Substitutions in a minibinder against a bacterial N-acetyltransferase domain-containing protein

This site on a bacterial N-acetyltransferase domain-containing protein asks a binder to handle two kinds of chemistry at once. Its helices present alanine, proline, phenylalanine and leucine right beside glutamate and glutamine, so a partner has to cover nonpolar surface without stranding polar groups away from water.

The target sequence is: MIASSRLILREMIATDAPFILELLNDGDFYRYIGDRGIRTLEQAQEYIQQGPAVSYARYGHGLYLVERKEDGASLGICGLIKRDTLEQVDIGYAFLPQYRGQGYAIEAAQAALADGKSRLGIGQVIAIVTPGNERSIGLLAKLGLVRSRLVKLSEDADECLLLEQ

The starting minibinder, of 91 residues, is: SNKSALGPAGRERMERLARRLRKKDADKAAFFVELAAEQPNPVLAIGLMKVAMANITRQFKNSKDPEIDALYAEAKELWEEAIRVLERLQQ

Predicted complex (target, then binder):
């Protein structure tokens, strides 16, 4: 469990599947988990078991569920991702629209990065964003990640912008 | 199977709640309640009702409509019942 002033970052569990399904409908979810065609609760539950749950067991980190301490609300996801296609660990996040613009994403990302460094020795991370996503680029710059190069995450994928320290 | 985690009475309550929510144009919350009504797994029913409650709160943040308060209260009671069902299975 990772904590910040307002937030708890915790491992996803089965009761989170409905929230993951909801987050899917807000646009950016596919960039962080891949397009698995998650349309049902069963698919969301399977995603949690085969994605984040495997990542926690294998690496000791992954995408966490972000909860607000004040009321226990689920706001989004944030964490450190190891992809088979990349040498470096990347930081990813996605928040419901109503929780954007309130500093939650930067707060969660800072907490995740601090935990990865102190607990796991992860000193260097990258980020992958859509090239025109200036809001995310600006947020990631506050974390020390600057534009590096364009990459494709798969043969058929659109190009993404890789940011690094 | 087709069994609801809260039984036939609980399913009927959730279906009724969803219809009331749709009358208030709370279609997103209603969608999650409708899924909960069909869900035999109390773990998933808990999560579905939590999402429904959150959507009522977000959509009606500054509402003074007492029917919205009643809808939230019913959703909360059904969420708590799903938790009680799970707790009984774990004893």
């Amino acid at each position: 469990m990772i904590a910040s002033s307002r937030l708890i970052l915790r491992e996803m569990i089965a009761t989170d599947a409905p929230f993951i399904l909801e987050l899917l409908n807000d646009g950016d979810f596919y960039r962080y988990i891949g397009d698995r065609g998650i349309r049902t609760l069963e698919q969301a539950q399977e995603y949690i078991q085969q994605g984040p749950a495997v990542s926690y067991a294998r690496y000791g980190h992954g995408l966490y569920l972000v909860e607000r301490k004040e009321d226990g609300a689920s706001l989004g996801i944030c964490g450190l991702i190891k992809r088979d296609t990349l040498e470096q660990v990347d930081i990813g996040y996605a928040f419901l629209p109503q929780y954007r613009g309130q500093g939650y994403a930067i707060e969660a990302a800072q907490a995740a990065l601090a935990d990865g460094k102190s607990r796991l020795g992860i000193g260097q991370v990258i980020a992958i964003v859509t090239p025109g996503n200036e809001r995310s680029i600006g947020l990631l710059a506050k974390l020390g990640l600057v534009r590096s190069r364009l990459v494709k995450l798969s043969e058929d994928a659109d190009e993404c912008l890789l940011l690094e320290q | 199977s087709n069994k609801s985690a809260l039984g036939p009475a609980g399913r009927e309550r959730m279906e009724r709640l969803a219809r009331r929510l749709r009358k208030k144009d709370a279609d997103k919350a209603a969608f999650f309640v409708e899924l909960a009504a069909e869900q035999p797994n109390p773990v998933l029913a808990i999560g579905l009702m939590k999402v429904a409650m959150a959507n009522i709160t977000r959509q009606f943040k500054n509402s003074k409509d007492p029917e919205i308060d009643a809808l939230y209260a019913e959703a909360k009671e059904l969420w708590e019942e799903a938790i009680r069902v799970l707790e009984r299975l774990q004893q």

All structures and binding changes here are computed predictions, unconfirmed by measurement. Each mutant is made from, and compared with, the best design so far, called the reference. Substitutions are always in the binder.

L44Q alters Leu44, which lies on binder helix 3 against target Gln45. The mutant's affinity is estimated to be lower than that of the reference. Its placement on the target is uncertain, but a polar amide may be a poor substitute for leucine's nonpolar surface.

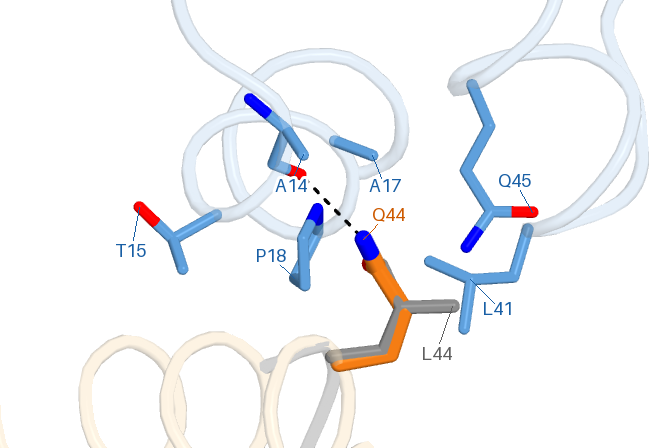
L44Q, with the old side chain gray, the new one orange, and target residues including Pro18, Leu41 and Gln45 blue. In every panel, a dashed line is a polar contact in that particular model; the text goes by what most predictions agree on, which may be fewer bonds.

F32I/K50S changes Phe32 on helix 2, which rests against target Glu22, and Lys50 on helix 3, which forms a salt bridge with target Glu67 near the like charge of target Arg10. Binding is expected to fall sharply. No reliable complex emerges, and the blame cannot be divided between the substitutions.

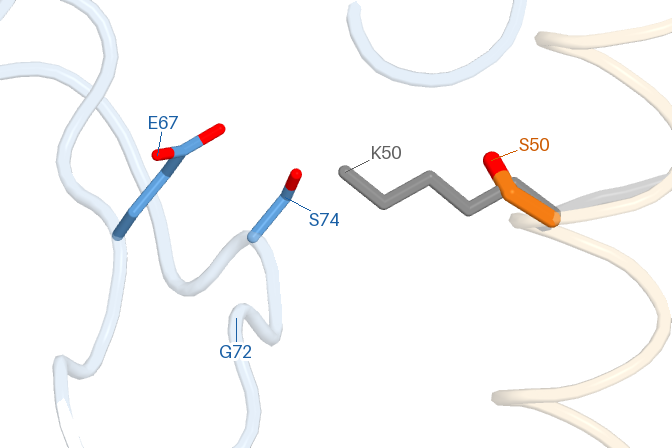
K50S, overlaid on the earlier design's pose, with target Glu67, Gly72 and Ser74.

N41K/L44H replaces the loop residue Asn41, which grazes target Gln45, along with Leu44, which leans on the same glutamine. In silico, affinity declines steeply, and the binding geometry is unresolved. Losing the leucine may matter again, though the added lysine could contribute.

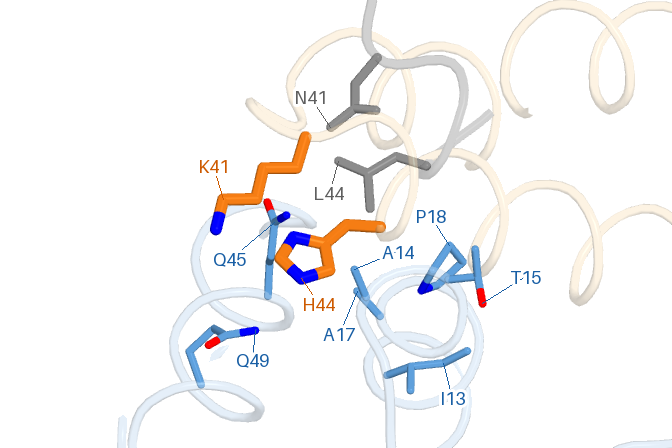
N41K/L44H, overlaid on the earlier design's pose, with target residues including Pro18, Gln45 and Gln49.

V51A shortens Val51 on helix 3, which sits against target Pro18, Phe19 and Glu22. The computed verdict is an impaired binder. There is no dependable model of the new contacts, but alanine is plausibly too small to cover the proline and phenylalanine rings.

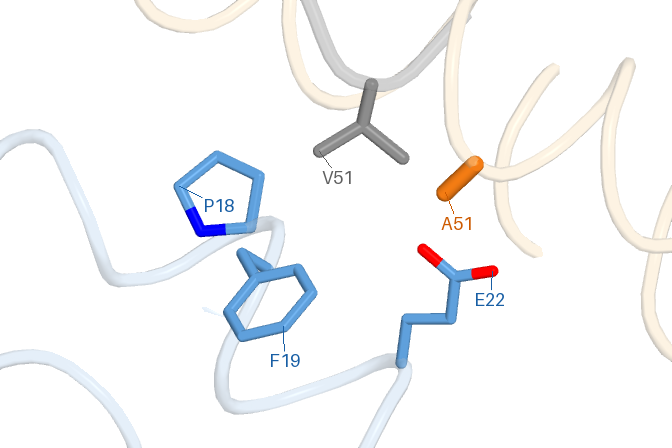
V51A with target Pro18, Phe19 and Glu22.

L44V puts a smaller hydrocarbon where Leu44 meets target Gln45. Introducing it is predicted to decrease affinity greatly, and the mutant cannot be placed with confidence. Since glutamine also loses here, the position seems to need leucine's reach and shape as well as its nonpolar character.

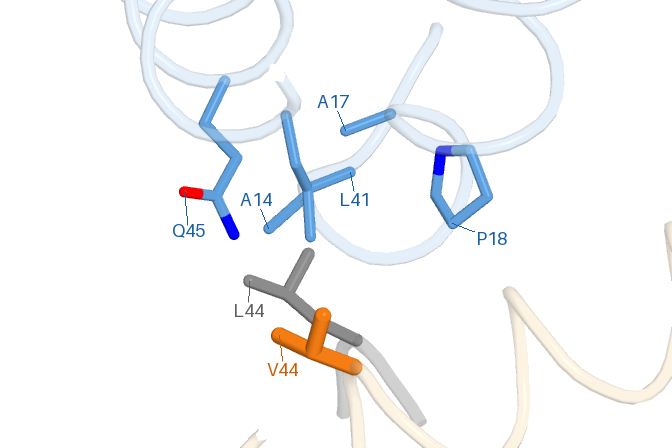
L44V with target Ala14, Ala17, Pro18, Leu41 and Gln45.

L44V/L48F combines that change beside target Gln45 with one at Leu48, a helical turn along, which contacts target Pro18 and Leu41. Versus the reference, this is predicted to be much the weaker binder, with no trustworthy arrangement. L44V alone is already very costly, so we learn little about the phenylalanine.

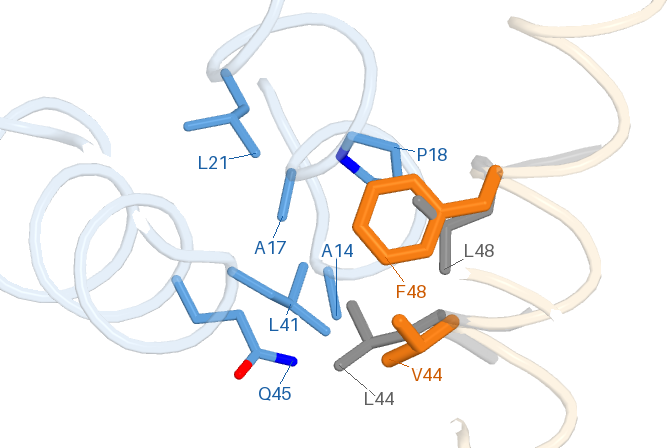
L44V/L48F with target residues including Pro18, Leu21, Leu41 and Gln45.

V43A trims Val43, early in helix 3, where it touches target Ala14 and Thr15. Affinity is estimated to be higher, and the mutant becomes the reference. Ala43 only brushes target Thr15, while binder Lys50 loses both its salt bridge to target Glu67 and its proximity to target Arg10. The smaller side chain may let the helix settle more comfortably.

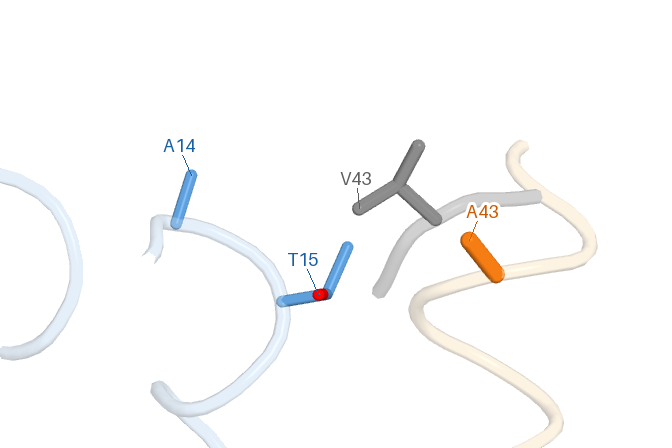
V43A with target Ala14 and Thr15.

R58T replaces Arg58 on helix 3, which in this reference forms a salt bridge with target Glu22 and lies against target Gln98, hydrogen bonding to it. Binding is expected to increase, and R58T is carried forward with V43A. Thr58 stays against the glutamine but gives up the salt bridge. Perhaps that pairing does not repay the cost of ordering a long, flexible arginine.

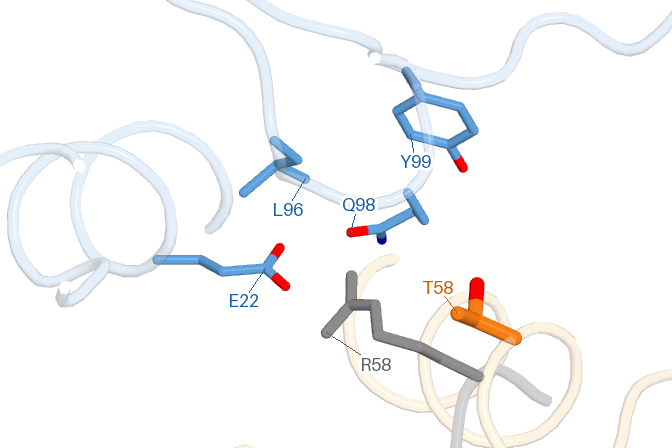
R58T with target Glu22, Leu96, Gln98 and Tyr99.

G47H adds a side chain at Gly47, where helix 3 just skims target Pro18. In silico, affinity drops far below that of the reference. The complex is poorly defined, but a likely explanation is that an imidazole ring has no room where the helix passes the proline.

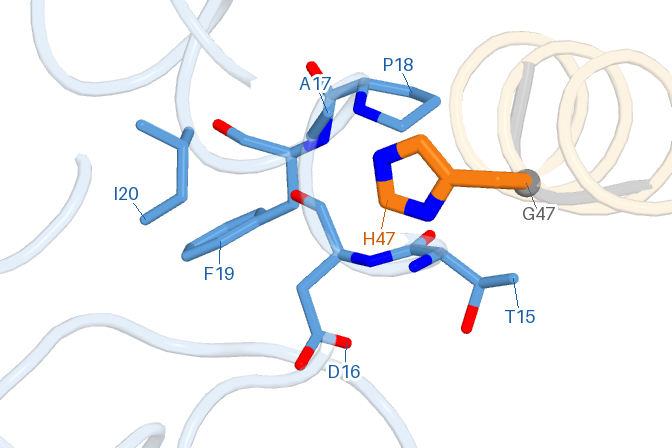
G47H, overlaid on the earlier design's pose, with target residues including Thr15, Pro18 and Phe19.

L48N places an amide where Leu48 meets target Pro18 and Leu41. The prediction is an impaired binder. Asn48 keeps the contact with the proline, which binder Phe32 now also touches, but no longer reaches target Leu41. Losing that leucine-to-leucine contact probably explains the decline.

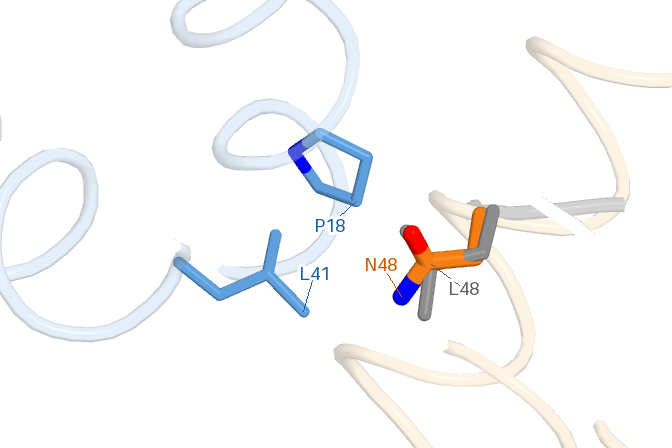
L48N with target Pro18 and Leu41.

P8G/N41D changes Pro8 in helix 1 and Asn41 in the loop, neither of which has a persistent target contact in this reference. Introducing the pair is predicted to increase affinity, and both join the reference. The new residues make no lasting contact either, so the interface does not explain the gain, and neither can be credited alone.

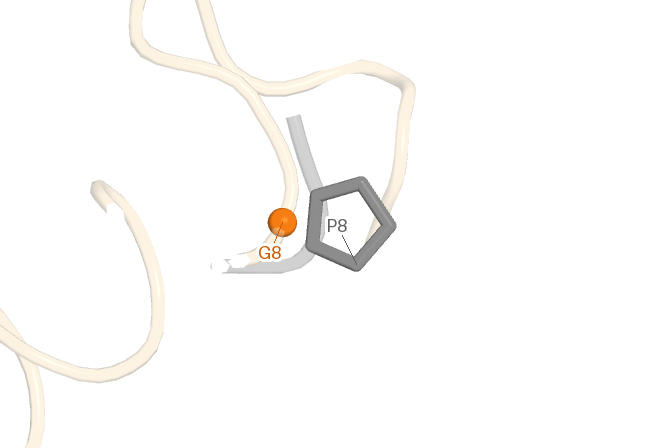
P8G, with no target residue close enough to be drawn.

V51D brings a carboxylate to the place where Val51 meets target Pro18, Phe19 and Glu22. The mutant is modelled as a far weaker binder and finds no well-defined position. Alanine's milder loss suggests that aspartate both removes nonpolar contact and adds a penalty, probably from burying negative charge beside the target's glutamate.

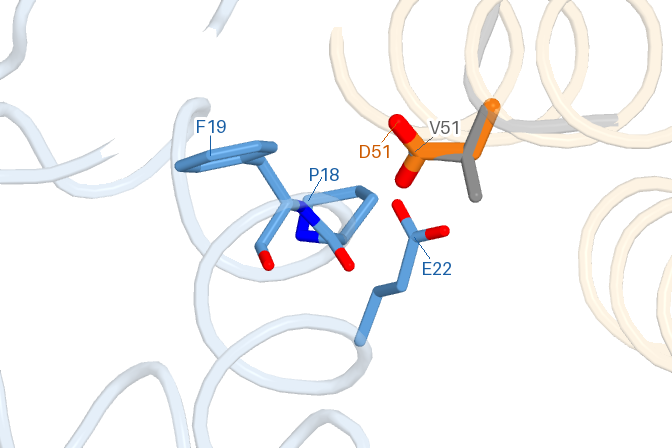
V51D, overlaid on the earlier design's pose, with target Pro18, Phe19 and Glu22.

K50Y replaces Lys50, which by now donates a hydrogen bond to the backbone of target Gly72. Affinity is estimated to be much lower. Tyr50 loses that bond and makes only glancing contact with target Asp71 and Ala73. A flexible amine seems to suit this loop better than a rigid ring, consistent with the loss for F32I/K50S.

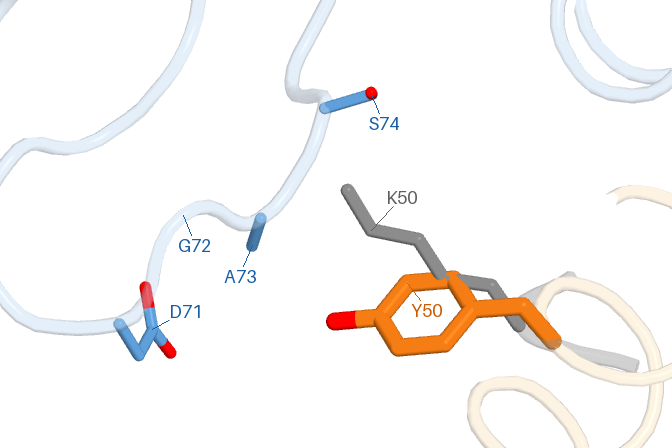
K50Y with target Asp71, Gly72, Ala73 and Ser74.

L48A cuts back Leu48, the partner of target Pro18 and Leu41. Binding is expected to decrease. Ala48 retains only the proline contact. Binder Phe31 now meets target Leu21, and binder Leu35 and Gln39 meet target Leu41, while binder Lys50 loses its bond to target Gly72. The rearrangement apparently cannot make up for the missing leucine.

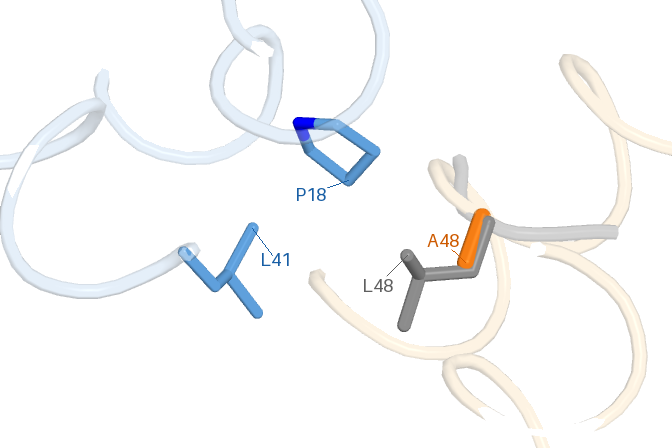
L48A with target Pro18 and Leu41.

L48K puts a charge at the same position, where leucine spans target Pro18 and Leu41. In silico, affinity declines severely, and no convincing bound structure is found. The loss exceeds those with asparagine or alanine, plausibly because an ammonium group is expensive to strip of water against a nonpolar patch.

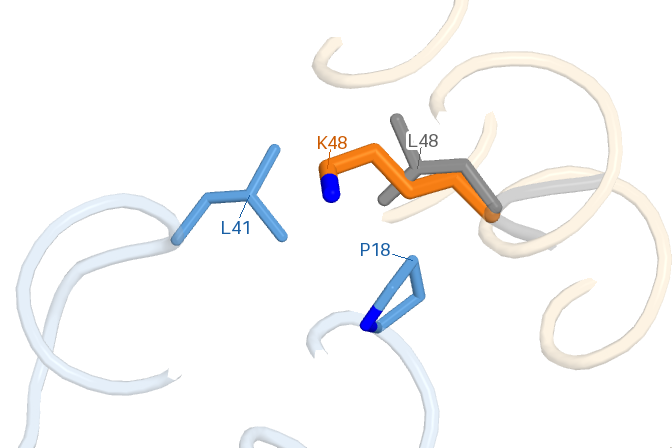
L48K, overlaid on the earlier design's pose, with target Pro18 and Leu41.

K28Y replaces Lys28 on helix 2, which lies along target Glu22 and forms a salt bridge with it. The computed verdict is a greatly impaired binder. Tyr28 still touches the glutamate but cannot pair with its charge, and binder Val51 loses contact with it. Binder Ile46 now meets target Thr15, and binder Lys50 returns to target Glu67 and Arg10. The lost salt bridge probably helps hold the interface in register.

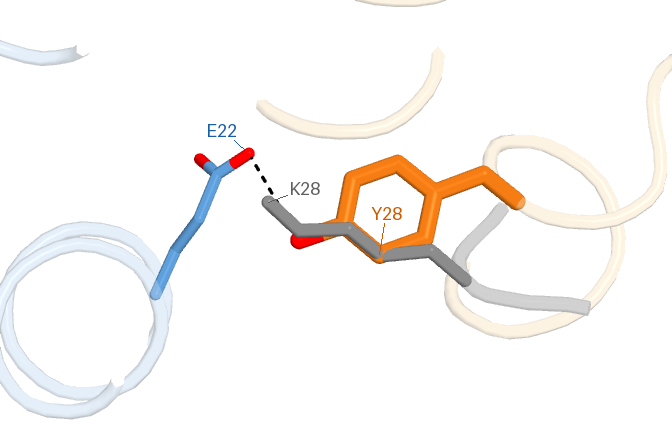
K28Y with target Glu22.

The best design is therefore P8G/N41D/V43A/R58T, predicted to bind far better than the start, with a confidently modelled interface.

Its sequence is: SNKSALGGAGRERMERLARRLRKKDADKAAFFVELAAEQPDPALAIGLMKVAMANITTQFKNSKDPEIDALYAEAKELWEEAIRVLERLQQ

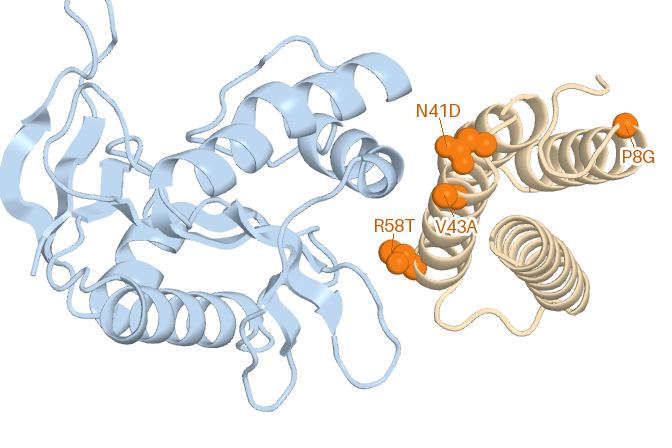
The whole final complex, with the target pale blue, the binder pale orange and the side chains that differ from the start as orange spheres.

Against this target, the predictions favor a nonpolar face on binder helix 3 centered on target Pro18. Binder Leu44, Leu48 and Val51 all touch that proline in the final model, and extend to target Gln45, Leu41 and Phe19 respectively. Shortening them or making them polar is disfavored, and the charges tried at 48 and 51 are especially costly. Nearby, small residues are preferred: alanine over valine at 43, and glycine over histidine at 47.

Around that face, the predictions favor specific polar partners. Target Glu22 takes a salt bridge from binder Lys28, along with a hydrogen bond from binder Asn55 and contact from binder Phe32, although these last two are not tested alone. Binder Lys50 reaches the backbone of target Gly72, and binder Thr58, preferred to arginine, hydrogen bonds to target Gln98 in the final model. Gly8 and Asp41 in the binder are favored as a pair, for unclear reasons. The models argue against trading either interface lysine for tyrosine, crowding the target's proline, or bringing charge into the nonpolar center.